# Minibinder variants against a DUF4157 domain-containing protein

A phenylalanine on one of the target's helices lay against both helices of the starting binder, with arginines and tyrosines nearby. The target was a DUF4157 domain-containing protein from Pseudomonadota, and the binder was a 65-residue minibinder. All structures and binding effects described here were computed, and none was measured.

Target sequence: MELLIDALLDWIGKNSNYTIENIPHPIVRQLSPHELTREYYGNVAHLMPDDGVDERINALFAQTDGPNGTIYIIAAEHVEGAAEFDHPTDNPLFREILLHELVHHVQWQTGVSANWDCLALGEPEAYQLGGRYLKQTGTTDPLPNRNFWARIYARC

Starting binder: MKKLSEEEVEEVVDLSVENFIEQGVDFSKMSSEEAEKMVGDLAQEVVARLEIDRERAEQSNGIIQ

Predicted complex (target, then binder):
């Protein structure tokens, strides 16, 4: 995991204007679908689906969990195409999910997000960098229109 | 609870239409009922998600997907 975080942070530094040299690693916790759903809903657990799984949720970044934050992410074996890889964390789809949350970690660690009205304003950049990553790896983007999602979530 | 306003819901509907057009959907080749259902289903899902995200932002640490 630590080598993967290093590689993805380096990629972000090369594909953005961020300086990643002194950015510390967050904790990364791979969770089952049920565990990740529970983590996402947190204090609004009464809004959870009845079966306890929201399949739309792939990861989240929690700034307050640990000194450098925690990424809660769907366990790599649950990601589409995982069985095609010797190690499920080699799957570009899993790596893009992790990269998306690492973009939020960078936005926080560099202080860029401190001036935003809410953290959702960081979503366009995270989606756009994720799309670039998938293109560079030759991976078909699972989102049919990534710009739609980048635009629709970028609101407070 | 921070529900989306009528104006915000209209914007989500408009963006949902644009999304399908950008994907190559030709609305002139389907019934009004089919088009309304397809756009409405997406818009309803997005509205529900945005309302949950607003509730979480008020009660929990910043969580971004």
């Amino acid at each position: 995991m630590e080598l993967l975080i290093d590689a993805l942070l380096d990629w972000i530094g090369k594909n953005s204007n961020y300086t990643i040299e002194n950015i510390p690693h967050p904790i990364v916790r791979q969770l089952s679908p049920h565990e990740l759903t529970r983590e996402y809903y947190g204090n609004v657990a009464h809004l959870m689906p009845d079966d306890g799984v929201d399949e739309r949720i792939n990861a989240l970044f929690a700034q307050t969990d640990g000194p450098n934050g925690t990424i809660y992410i769907i366990a790599a074996e649950h990601v589409e195409g995982a069985a095609e890889f010797d190690h499920p964390t080699d799957n570009p789809l899993f790596r893009e999910i992790l990269l998306h949350e690492l973009v939020h970690h960078v936005q926080w660690q560099t202080g860029v997000s401190a001036n935003w009205d809410c953290l959702a304003l960081g979503e366009p950049e995270a989606y756009q960098l994720g799309g670039r990553y998938l293109k560079q790896t030759g991976t078909t983007d699972p989102l049919p229109n990534r710009n739609f999602w980048a635009r629709i979530y970028a609101r407070c | 609870m921070k529900k989306l306003s009528e104006e915000e819901v209209e914007e989500v509907v408009d963006l949902s239409v644009e999304n399908f057009i950008e994907q190559g959907v030709d609305f002139s080749k389907m019934s009004s009922e089919e088009a309304e259902k397809m756009v409405g289903d997406l818009a309803q899902e997005v509205v529900a998600r945005l309302e949950i995200d607003r509730e979480r932002a008020e009660q929990s640490n910043g969580i971004i997907q």

The binder's Leu15, Leu42 and Val46 gathered around that phenylalanine, Phe148. Glutamates on its first helix paired with target Arg151 and Arg155, its second helix ran past target Arg56 toward Tyr40, and its tail reached target His100 and His104. Each design was made from the best design so far and compared with it.

## Along the two helices

With asparagine in place of Glu22, predicted affinity stayed about where it was. The glutamate, on the first helix, had formed a hydrogen bond to target Asn145 and a salt bridge to Arg151, whereas the shorter, neutral asparagine only grazed Asn145. Those bonds apparently added little, and the swap was not kept.

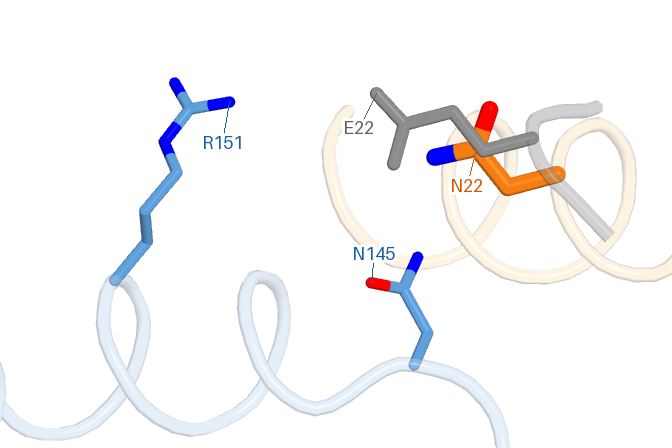
Asparagine (orange) in place of Glu22 (gray), with target Asn145 and Arg151 in blue. Throughout, dashed lines are the polar contacts of just the one model drawn; a bond that most other predictions lack is treated as absent in the text.

According to the model, phenylalanine in place of Leu15 together with arginine in place of Ile52 decreased binding. Leu15 had rested on target Phe148 and Ile152, and Ile52 on target Tyr40 and Tyr41. This design could not be placed reliably on the target, so its contacts were unknown. Either added bulk or added charge could have upset a hydrophobic patch.

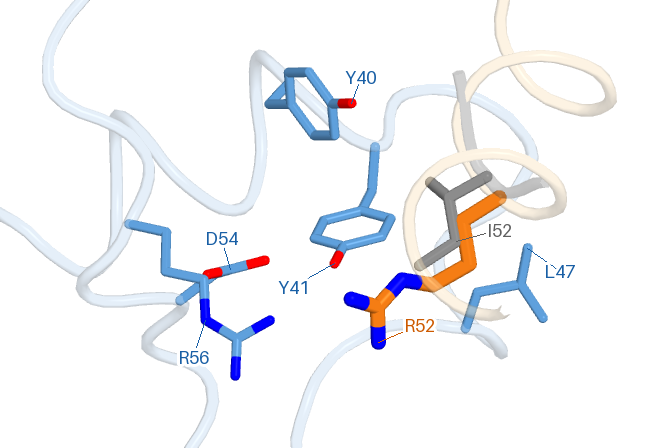
Arginine in place of Ile52, with target Tyr40, Tyr41, Leu47 and Arg56.

For tryptophan in place of Glu55, computed binding was essentially unchanged. Both side chains leaned from the second helix onto target Val44, so the large ring found no new partner.

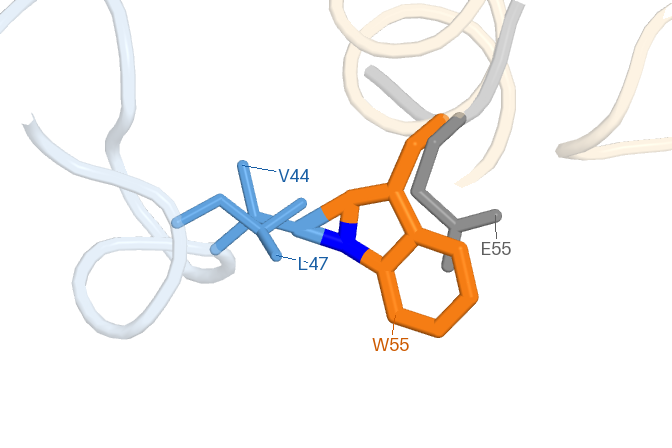
Tryptophan in place of Glu55, with target Val44 and Leu47.

Glutamate in place of Asp53 seemed to help predicted binding. Aspartate, on the second helix, had formed a hydrogen bond to target Tyr40, and glutamate kept that bond while also lying against the tyrosine. Its extra methylene probably supplied the reach for both. The swap was carried forward.

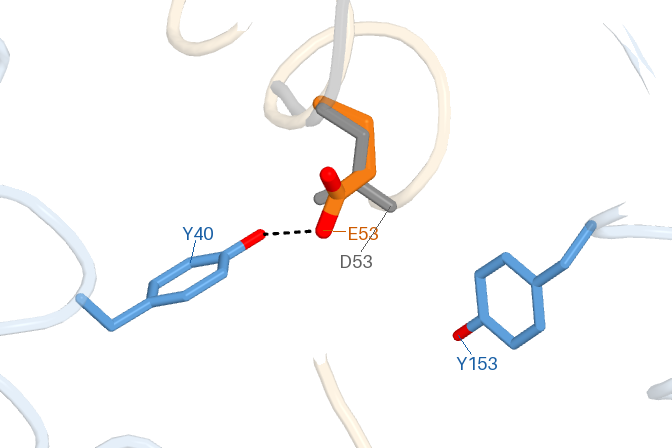
Glutamate in place of Asp53, with target Tyr40 and Tyr153.

## The tail and the Asn145 edge of the site

Taken on its own, leucine in place of Ile64 appeared neutral for modelled binding. In the best design so far, this tail isoleucine sat against target Tyr40, while leucine only brushed target Ile57 and Tyr153. The loop may have been loose enough to accept either shape.

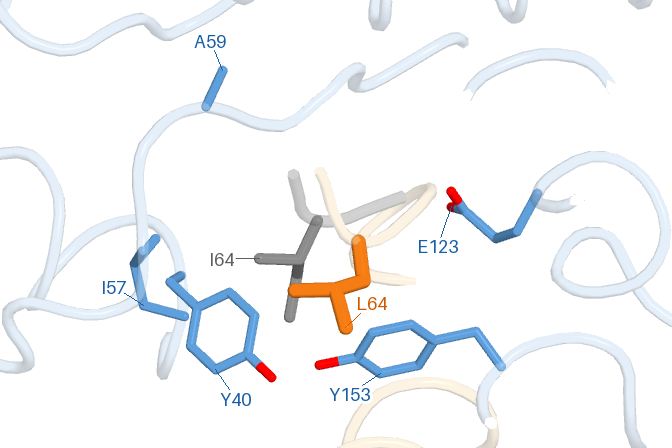
Leucine in place of Ile64, with target Tyr40, Ile57 and Tyr153.

With arginine in place of Glu22, the binder was expected to hold the target less tightly. The bonds to target Asn145 and Arg151 disappeared, and a positive charge now stood beside Arg151. Since asparagine had given up the same bonds without evident cost, repulsion was the likelier cause.

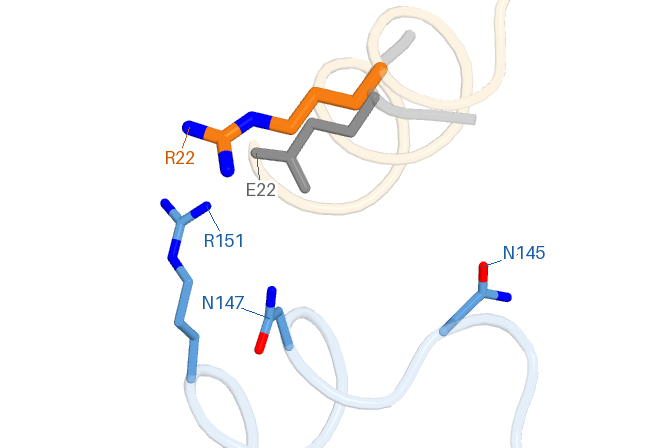
Arginine in place of Glu22, with target Asn145, Asn147 and Arg151.

With histidine in place of Asn19, predicted affinity decreased. The ring stayed against target Phe148 but lacked the asparagine's hydrogen bond to Asn145, and binder Leu42 lost contact with target Trp149. The missing bond may have mattered, even though binder Gln23 gained one to the backbone of target Pro144.

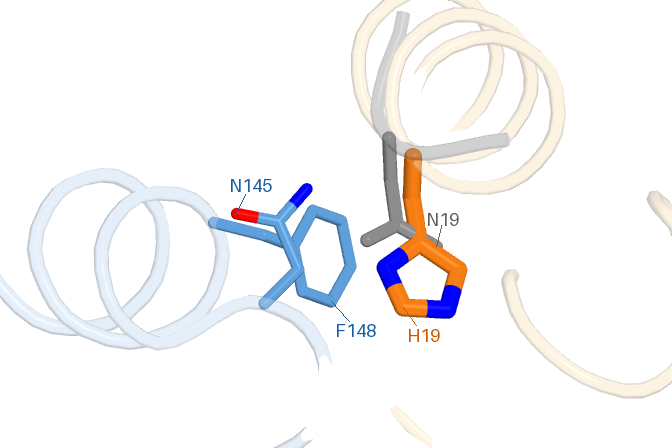
Histidine in place of Asn19, with target Asn145 and Phe148.

## Around target Arg56 and Arg155

In the structural model, tyrosine in place of Arg49 reduced binding. The swap removed a positive charge beside target Arg56 and set a ring against that residue, Tyr40 and Tyr153. However, binder Leu50 came away from target Arg155, and binder Gln23 from target Asn145. The rigid ring may have been too bulky for the second helix to sit as before.

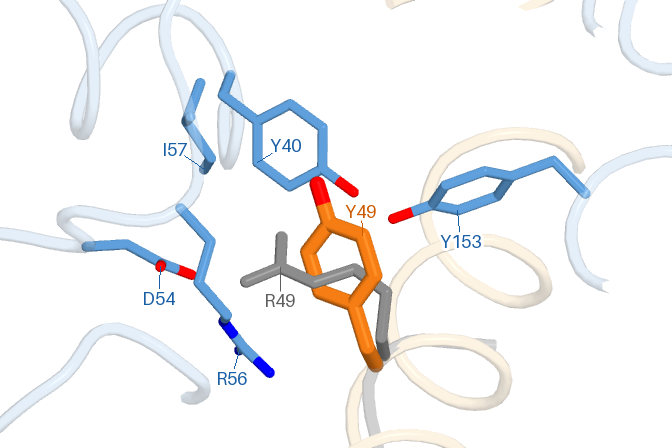
Tyrosine in place of Arg49, with target Tyr40, Arg56 and Tyr153.

For tyrosine in place of Glu11 combined with aspartate in place of Glu45, computed binding remained close to that of the best design so far. Tyr11 lay against target Arg155 where there had been a salt bridge, and Asp45 preserved the bridge to target Arg56. Both swaps may have been tolerated, or their effects may have cancelled.

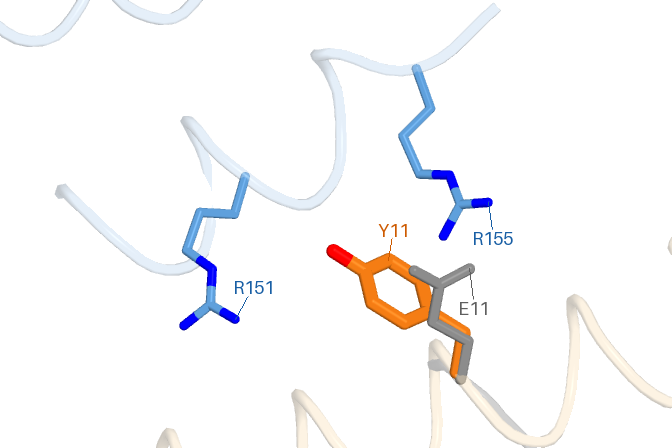
Tyrosine in place of Glu11, with target Arg151 and Arg155.

Leucine in place of Gln23 along with isoleucine in place of Arg49 seemed to strengthen predicted binding. Leu23 covered target Pro144 as well as Asn145, which the glutamine had touched. Ile49 removed the like charge beside target Arg56 and fitted against that residue, Trp149 and Tyr153. Compact hydrocarbon side chains plausibly suited these ring surfaces, but neither swap was tested alone. Both were carried forward.

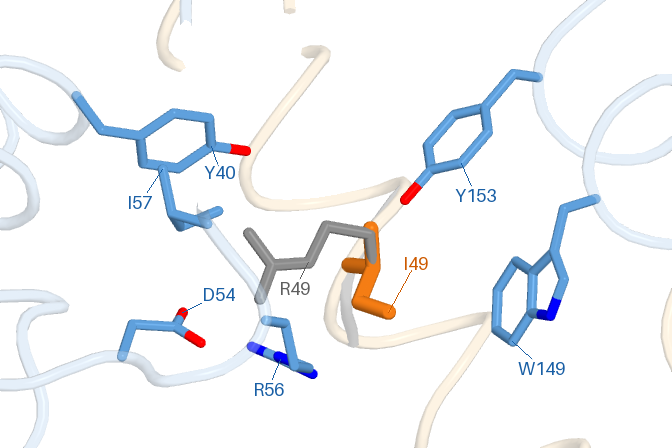
Isoleucine in place of Arg49, with target Arg56, Trp149 and Tyr153.

## The periphery and the helix faces

By itself, asparagine in place of Ser60 appeared to make little difference to modelled binding. The serine, in the tail loop, had no stable partner, and asparagine only skimmed the target from Tyr40 to Asn43.

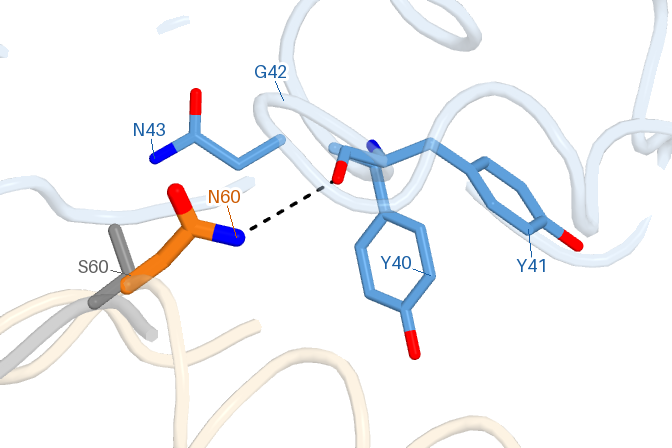
Asparagine in place of Ser60, with target Tyr40, Tyr41, Gly42 and Asn43.

Given phenylalanine in place of Leu42 and tryptophan in place of Glu55, the design was predicted to bind less tightly. Phe42 still met target Phe148, while Trp55 kept target Val44 but lost Leu47. Target Tyr153 passed from binder Ile49 to Leu50, which left target Arg155. Tryptophan had been neutral in an earlier background, so crowding by Phe42 was a reasonable but unproven explanation.

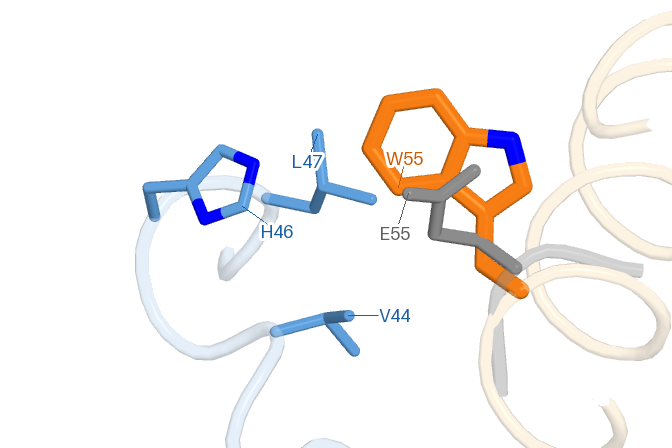
Tryptophan in place of Glu55, with target Val44, His46 and Leu47.

With proline in place of Glu6, expected affinity held roughly steady. Neither residue made lasting contact with the target, and the position lay at the start of the first helix, where proline is usually easiest to accommodate.

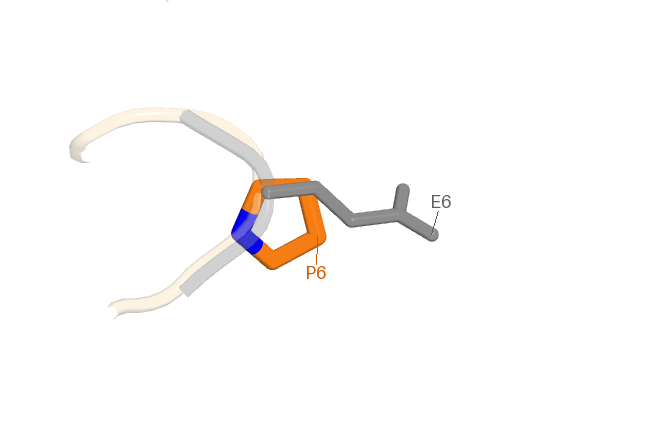
Proline in place of Glu6, with no target residue near enough to be drawn.

According to the model, proline in place of Asn61 increased binding. Asparagine had scarcely reached target Thr64, and proline scarcely reached target Leu119. Further along the tail, however, Ile63 gained contact with target Leu60, and Ile64 with target Ala120. Proline restricts the backbone and may have steadied the tail in a useful shape, outweighing some lost contacts at target Tyr40. The swap was carried forward.

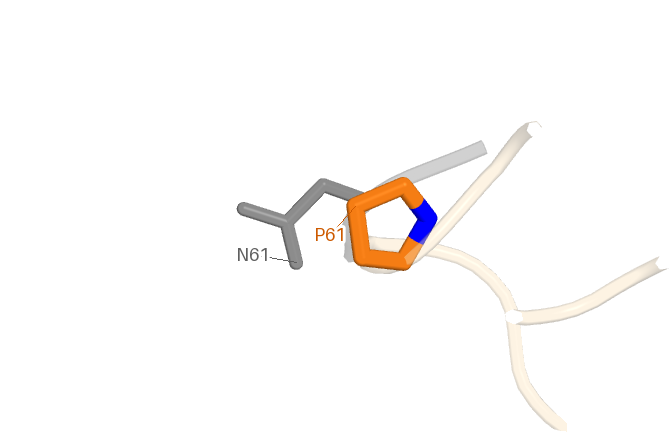
Proline in place of Asn61, with no target residue near enough to be drawn.

## The target helix bearing Phe148

For tyrosine in place of Asn19, computed binding was about level with the best design so far. Tyrosine lay against target Phe148 and Asn145, and a hydrogen bond to Asn145 survived through its backbone. That bond might explain why it fared better than histidine had. Asn19 was retained.

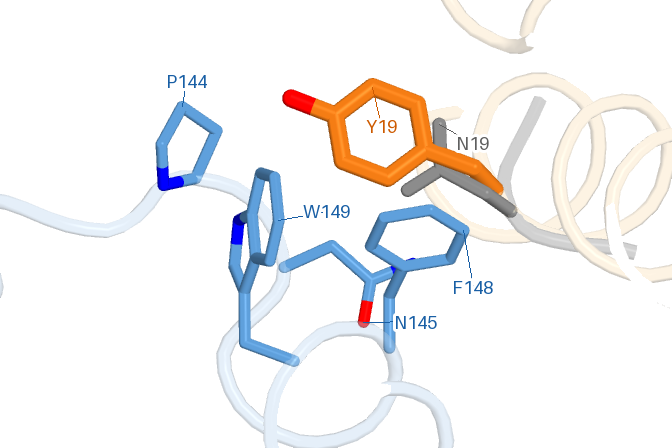
Tyrosine in place of Asn19, with target Pro144, Asn145, Phe148 and Trp149.

Tryptophan in place of Ile49 seemed to hurt predicted binding. It touched target Tyr40 and Arg56 and formed a hydrogen bond to Tyr153, but gave up the isoleucine's contact with Trp149. As with tyrosine here, binder Leu50 parted from target Arg155, again suggesting that a large ring disturbed the neighboring fit.

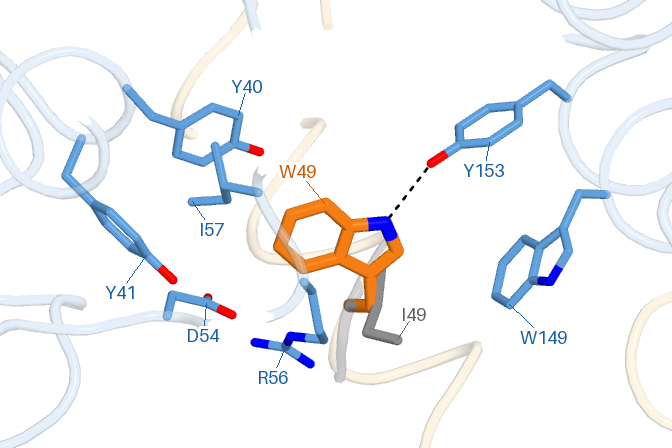
Tryptophan in place of Ile49, with target Tyr40, Arg56, Trp149 and Tyr153.

Taken alone, arginine in place of Glu18 appeared neutral for modelled binding. A salt bridge to target Arg151 gave way to two arginines lying against each other. Their contact may have offset the repulsion, though the structures did not settle why charge reversal cost less here than at binder position 22.

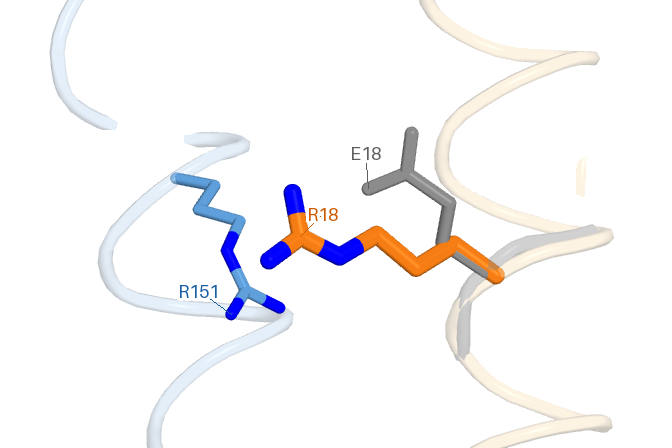
Arginine in place of Glu18, with target Arg151.

## The tail tip and the outer face

With arginine in place of Gln65, the design was expected to bind less tightly. The terminal glutamine had rested on target Tyr40 while its backbone formed hydrogen bonds to target His100 and His104. Arginine made only glancing contacts, including with target Glu101 and Glu123, and formed no salt bridge. Loss of the tail's anchor was the probable cause.

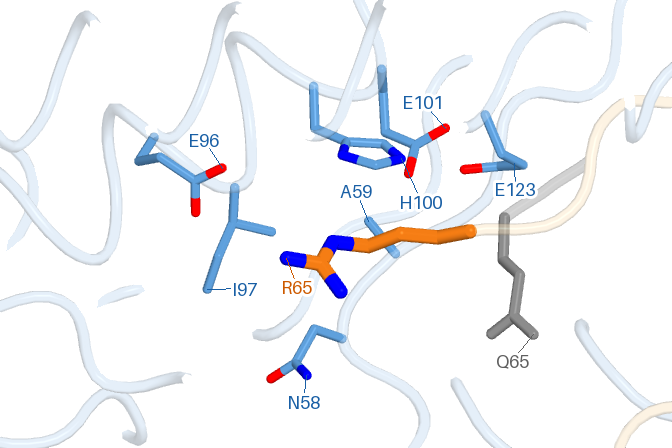
Arginine in place of Gln65, with target His100, Glu101 and Glu123.

With glutamate in place of Gln44, predicted affinity hardly moved. Neither side chain at this second-helix position engaged the target consistently, so the added charge had no evident partner. The swap was not kept.

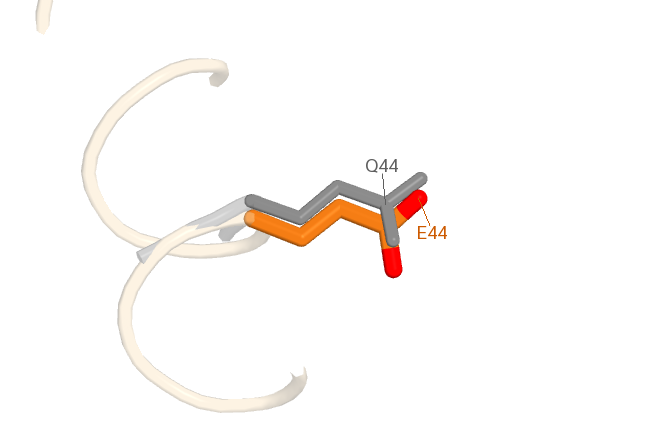
Glutamate in place of Gln44, with no target residue near enough to be drawn.

## The whole interface

The best design overall carried leucine in place of Gln23, isoleucine in place of Arg49, glutamate in place of Asp53 and proline in place of Asn61. It ranked far above the start in predicted binding, and its interface was modelled with confidence.

Best design: MKKLSEEEVEEVVDLSVENFIELGVDFSKMSSEEAEKMVGDLAQEVVAILEIERERAEQSPGIIQ

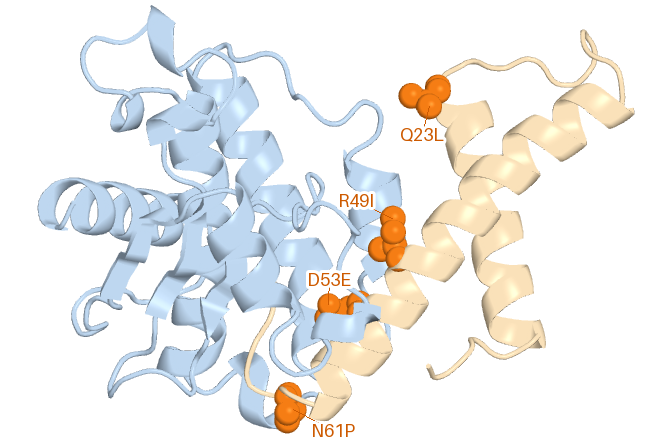
The whole final complex, with the target in pale blue, the binder in pale orange and side chains that differ from the start as orange spheres.

The predictions favored an aliphatic center, with binder Leu15, Leu42, Val46, Ile49 and Leu50 covering target Phe148, Trp149, Ile152 and Tyr153. Compact isoleucine at position 49 did best, in combination with Leu23 against target Pro144. Around that center, they favored a hydrogen bond from binder position 19 to target Asn145, and glutamate over aspartate at position 53 to reach target Tyr40. The first helix's salt bridges seemed individually replaceable.

In the tail, the predictions favored proline at position 61 and glutamine at 65. Between them, binder Gly62 and Ile64 formed backbone hydrogen bonds with target Gln63 and Phe61, respectively.

They disfavored large rings at binder position 49, arginine at 22 or 65, and histidine at 19. Phenylalanine at 15 or 42 and arginine at 52 also warranted caution, although each was seen only alongside another swap.